Side-chain changes in a nanobody against a putative pre-16S rRNA nuclease

The starting design is a 126-residue nanobody (VHH) that lies across helices and an exposed strand of a putative pre-16S rRNA nuclease from Limosilactobacillus reuteri. All structures and binding outcomes here come from computation, not measurement.

Target sequence: MRLMGLDVGSKTVGISVSDPLGWTAQAVEIIPIDEENEIFGIDRVAELVKKEQVAGFVIGLPKNMNNTEGPRVEASQHYGKLLQQRFPDIPIDFQDERLTTVEAHRMLVEEADISRAKQKKVIDEVAATFILQSYLDRHGRLVNKLK

Starting nanobody: QVQLVESGGGLVQPGGSLRLSCAASGSIARINLRGWYRQAPGKQRELVAHIFSSGSTNYADSVKGRFTISRDNAKNTVYLQMNSLKPEDTAVYYCNEKSLTFSPGGVLRATVSSSWGQGTQVTVSS

Co-folded model of the target and the binder:
């Protein structure tokens, strides 16, 4: 059973999944959304949950660097409520994503072997993947904890 | 695969200092995040500090101002200088590396994998 990591933005949701044993995170997809018009892509998430046999969600919390909460934290928590409504039996947890995902994006932009078009295409997936991997590293073998 | 070897742990009095080292060998990704987690008995593992291959750092609030993380990329080694040590710093300290790689197949995919050292004991006691 796998975990799904989510990087919730206003125009996209980046999706990652763990391996079944909870050791590594891999990027899966960027789902286009429209937060202003309340189009959150939950049906597409449901398809991925079934396909990947997802047993838990990890949503990034983009707290400010002083450990306070900003408007994007509220948006991520709202997305969590939408997931809870659709998937009441799948537990949800949150991961503080301060600086780790931003710096990974910056270093990816500097990577000379990846074209600018390809960089833009994968950059949101990188955030979701680091969020999930940081969660796995903090919690070890999460599958047992989320049961 | 990257292999991580920690050293520098030991017994020290409160207020003392230790310097931990984490040497990496094997397949080292250009974009990596290496750092230290610690775990005391019966407690959840927690991040202490980490440093990107670019040199950018982040610290747990409990160690800011007392601990300094640094890296020597030529030696593939990350250091944790621990000053003003307190009994609550007592734990096993684990080196960790998160490595960003891209699959070279038909679809370019980002993977973040994690590697761990064996751990080194730090004990702060009179």

Numbering is sequential along each chain, with no antibody scheme, and residues are the binder's unless assigned to the target. CDR1 and CDR2 meet the target helix bearing E103, M107 and E111. In CDR3, A110 and V112 pair backbone to backbone with target A27 and A25, L100 rests on target V126 and F130, and K98 forms a salt bridge with target D137. Each step alters the best design so far, called the incumbent.

Step 1. Introducing R109L + V112T + S113G decreases predicted affinity. In the incumbent, R109 hydrogen bonds to the backbone of target A27 and V28, V112 lies against target T129, F130 and Q133, and S113 has no stable partner. The variant cannot be placed reliably. Leucine lacks arginine's hydrogen-bond donors and glycine may loosen the strand, but no change is isolated. The starting design stays.

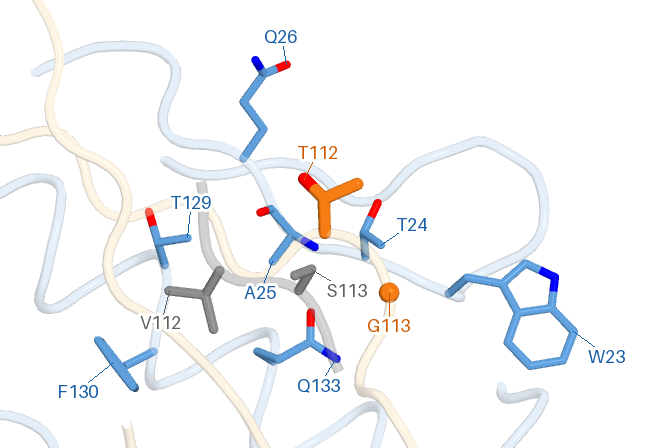
V112T and S113G, overlaid on the earlier pose near target A25, T129 and Q133, with old side chains gray, new ones orange and target residues blue. The close-ups each come from a single predicted structure, whose polar contacts are dashed; only those that persist from model to model count as bonds in the text.

Step 2. Predicted affinity after L100F + A110V is improved. F100 keeps target V126 and F130 and also reaches target A104. Position 110 trades its backbone bond for packing against target L108, V122 and V126, and V112 also loses its strand pairing in this model. The larger side chains probably fill the hydrophobic surface between the helices more fully. Both are carried forward.

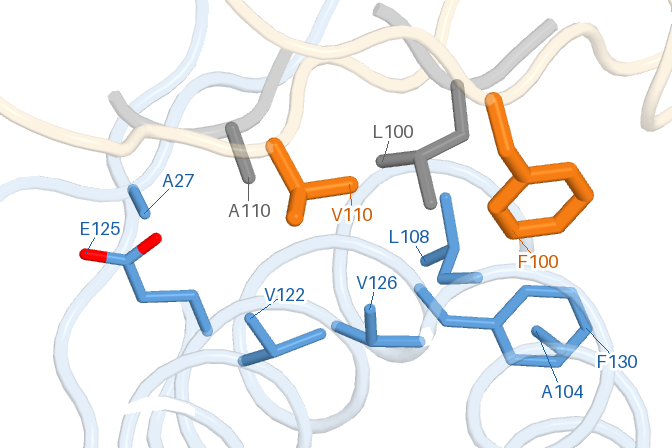
A110V and L100F with target A104, L108, V122, V126 and F130.

Step 3. The S56T + L108I variant is predicted to be about as able to bind as the incumbent. Threonine retains the hydroxyl at CDR2 position 56, and with it the hydrogen bond to target E103. In CDR3, I108 still touches target K118 and V122 but gives up target I114. The chemistry changes little, and neither change is kept.

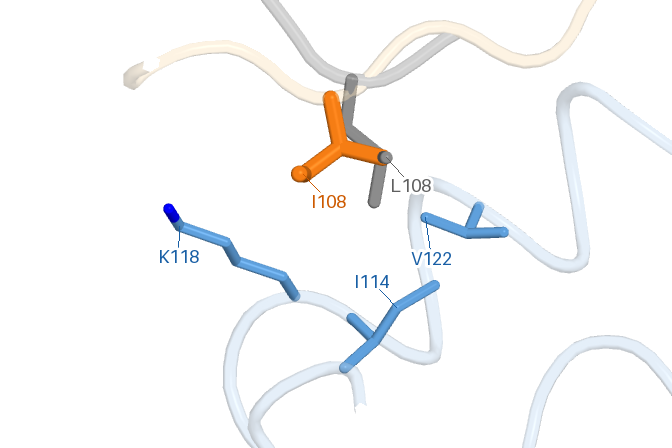
L108I beside target I114, K118 and V122.

Step 4. In the I31F + N58I variant, predicted recognition of the target is greatly improved. In CDR1, I31 touches target M107, L108 and E111, whereas F31 lies on target E111 and A112. In CDR2, position 58 only grazes the target, first at T100 and then at R98, L99 and E103. Elsewhere F100 gains target M107 and F102 gains target V122. A closer hydrophobic fit is plausible, though these modest shifts hardly explain so large a gain. The pair joins the incumbent.

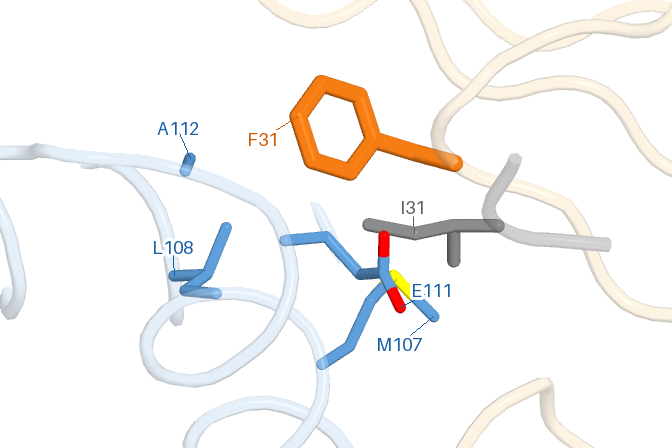
I31F with target M107, L108, E111 and A112.

Step 5. Introducing S56R + K98R + V110R sharply decreases predicted affinity. Where S56 only brushes target E103, R56 brings a positive charge close to target R106. R98 keeps the salt bridge to target D137 and adds one to target E103. R110 pairs with target E125 but loses valine's packing on target V126 and T129. Repulsion and lost nonpolar contact may outweigh the new salt bridges. The incumbent stands.

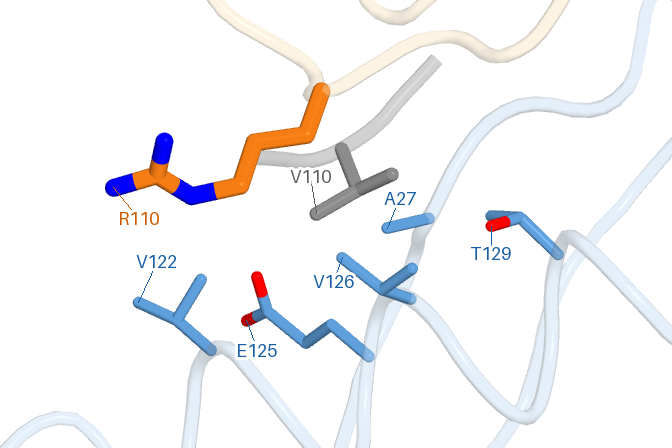
V110R among target A27, V122, E125, V126 and T129.

Step 6. Predicted affinity after F52E + F102G + S114D is greatly reduced, and no dependable pose emerges. The changes remove the ring of F52 from target L99, E103 and M107, and that of F102 from target L108, I114 and V122. They also replace the hydroxyl with which S114 bonds to target Q133 and D137. Either new carboxylate could be repelled by a neighboring acidic residue on the target. All are discarded.

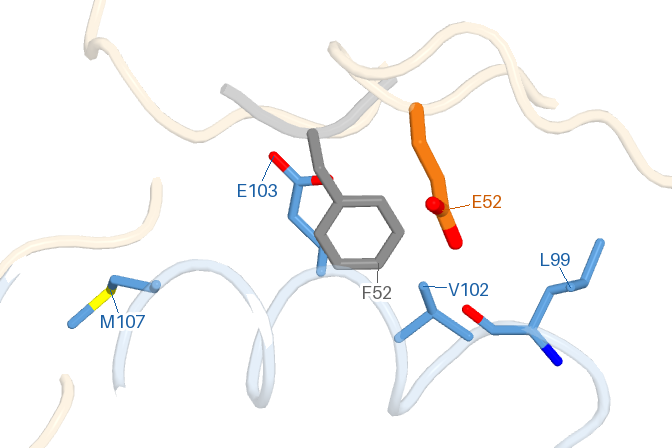
F52E near target L99, E103 and M107.

Step 7. The K98T + V112I variant is predicted to be far less able to bind. K98 stretches along target F130, Q133 and S134 to reach target D137, a role for which threonine is short and uncharged. Isoleucine adds bulk where V112 fits against target T129 and Q133. With no reliable model of the complex, either could be responsible, and the incumbent is retained.

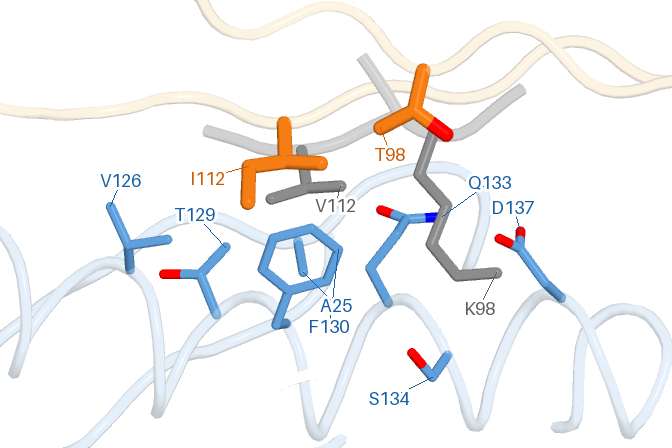
V112I and K98T with target A25, T129, F130, Q133 and D137.

Step 8. In the I58F + S114D variant, predicted recognition is much poorer than in the incumbent. The nanobody shifts, taking position 58 from the vicinity of target R98 to target R138. D114 abandons serine's hydrogen bonds to target Q133 and D137 and rests on target T24, while L33 and K98 leave target F130. Repulsion from target D137 would fit both this step and step 6, although S114D is never tried alone. Neither change is kept.

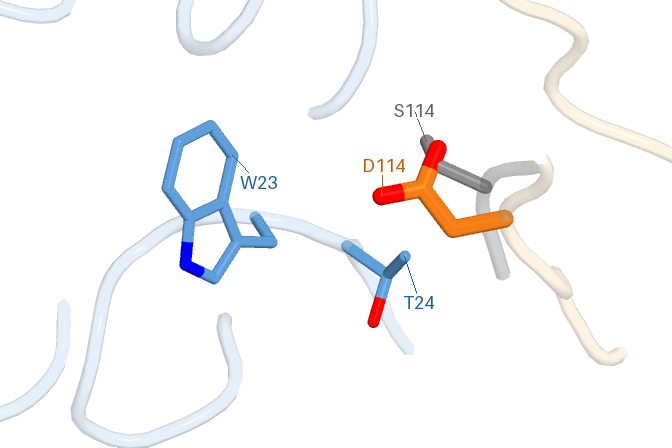
S114D beside target W23 and T24, with the old binder superposed on the new pose.

Step 9. Introducing F31L + L108I greatly decreases predicted affinity. L31 leaves target E111 and A112 and only skims target M107. I108 keeps target V122 and gains target K118, but loses target I114 and a backbone bond to target K121. Because L108I is tolerated in step 3, loss of the ring at 31 is the likelier cause, though the background has since changed. The incumbent stays.

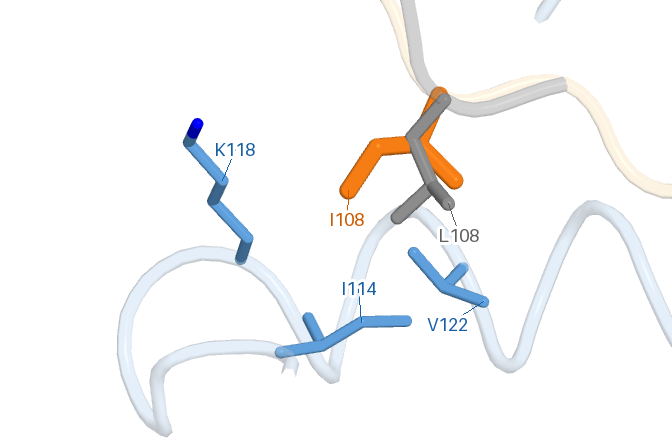
L108I with target I114, K118 and V122.

Step 10. Predicted affinity after F102I + V110A is greatly reduced. I102 holds target I114 and V122 but exchanges target L108 for M107. A110 still touches target E125 and V126, yet loses target T129 and the backbone bond to target A27, while V112 comes unpaired from target A25. Smaller side chains may support this CDR3 segment less well. Both are dropped.

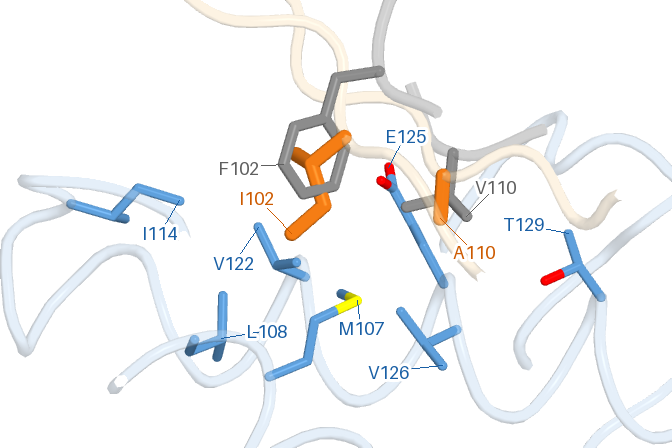
V110A and F102I with target M107, L108, I114, V122, V126 and T129.

Step 11. The F31Y + F52Y + S113N variant is predicted to be much less able to bind. Y31 gains hydrogen bonds to target E103 and E111 but leaves target A112. Y52 keeps only target E103, losing target L99 and M107, and N113 loses serine's contact with target T24. The new polar bonds apparently fail to repay the lost packing and the cost of stripping water from the hydroxyls. The incumbent is unchanged.

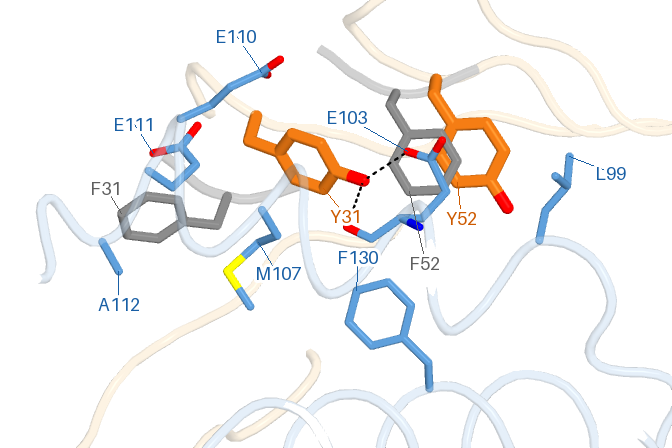
F31Y and F52Y with target L99, E103, M107, E111 and A112.

Step 12. In the L33V + F102Y + L108V variant, predicted recognition is improved over the incumbent. In CDR1, V33 remains on target F130. Y102 keeps target I114 but leaves target L108 and V122. V108 releases target I114 while preserving its packing on target V122 and its backbone bond to target K121. Nearby, F31 gains target L108 and R30 packs against target E111. Since the changed residues lose contacts, any benefit may lie in how their neighbors settle. All three are carried forward.

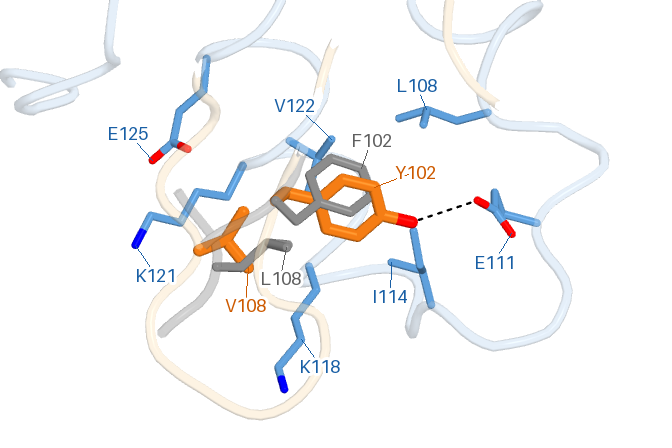
L108V and F102Y with target L108, I114, K121 and V122.

Step 13. Introducing N96H + Y102D sharply decreases predicted affinity. At the base of CDR3, H96 hydrogen bonds to target D137, which asparagine only grazes. D102 has no lasting contact where tyrosine covers target I114, and framework Q44 and R45 lose their bonds to the target backbone. A short, charged side chain is probably a poor cover for a nonpolar patch. The incumbent stands.

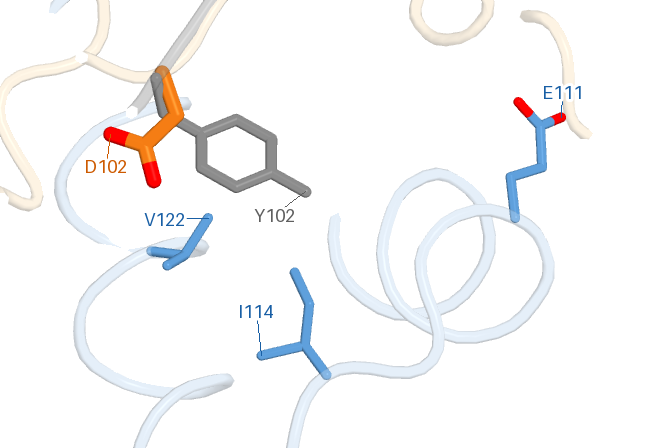
Y102D near target E111, I114 and V122.

Step 14. Predicted affinity after V108L + V110A is reduced. L108 loses valine's hold on target K121 and V122 and finds no stable replacement. A110 retains its backbone bonds to target A27 and E125 but no longer reaches target V126. This agrees with steps 2 and 10 in favoring valine over alanine at 110, always in company with another change. Both valines stay.

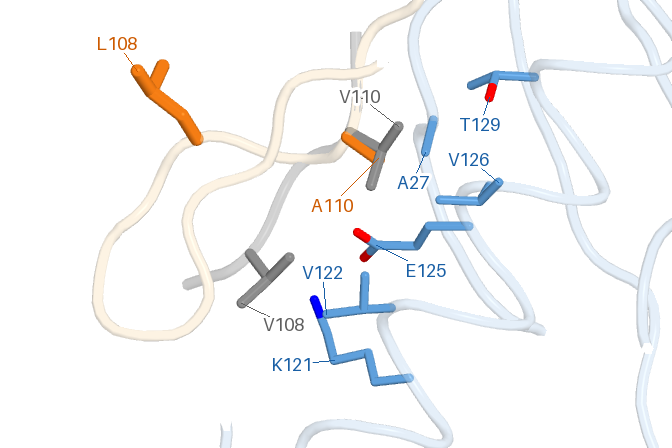
V110A and V108L with target A27, K121, V122, E125 and V126.

Step 15. The F31Y + S113L variant is predicted to be less able to bind. Y31 keeps target M107 and E111 and hydrogen bonds to the latter, but loses target L108, while R30 stops packing on target E111. L113 makes no steady contact where serine brushes target T24 and Q133. As in step 11, the hydroxyl may unsettle the ring, though both variants also alter position 113. Neither change is kept.

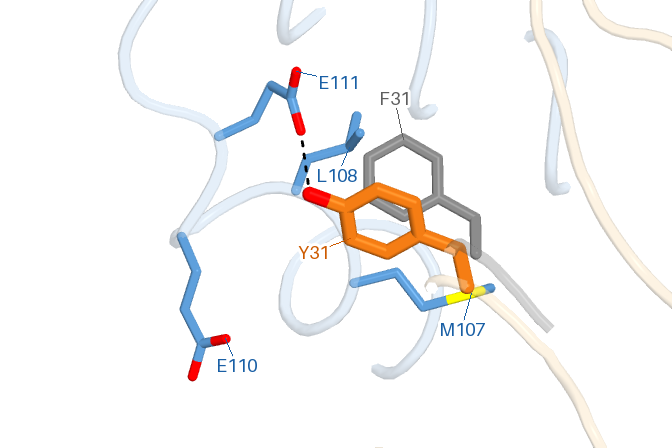
F31Y beside target M107, L108, E110 and E111.

The best design overall is that of step 12, which carries I31F + L33V + N58I + L100F + F102Y + L108V + A110V. Its interface is modelled with confidence, and it is predicted to bind far better than the starting design.

Final nanobody: QVQLVESGGGLVQPGGSLRLSCAASGSIARFNVRGWYRQAPGKQRELVAHIFSSGSTIYADSVKGRFTISRDNAKNTVYLQMNSLKPEDTAVYYCNEKSFTYSPGGVVRVTVSSSWGQGTQVTVSS

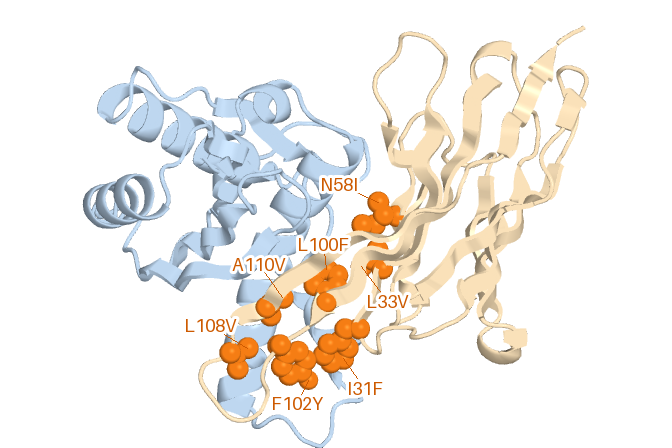
The whole final complex, with the target pale blue, the binder pale orange and side chains that differ from the start as orange spheres.

The predictions favor a binder that covers this target's nonpolar helical surface, though the evidence comes from grouped changes. They favor phenylalanine at 31 against target M107, L108 and E111, phenylalanine at 52 and 100 around target F130, and an aromatic ring at 102 over target I114. Compact valines suit 33, 108, 110 and 112, the last two pairing their backbones with the target strand at A27 and A25. Isoleucine at 58 accompanies a large predicted gain and lies against target R98. On the polar side, the predictions favor lysine at 98 and serine at 114 facing target D137, with arginine at 109 bonding to the strand. They disfavor acidic residues at 52, 102 and 114, positive charge beside target R106, leucine or tyrosine at 31, and trading hydrophobic packing for extra hydrogen bonds or salt bridges.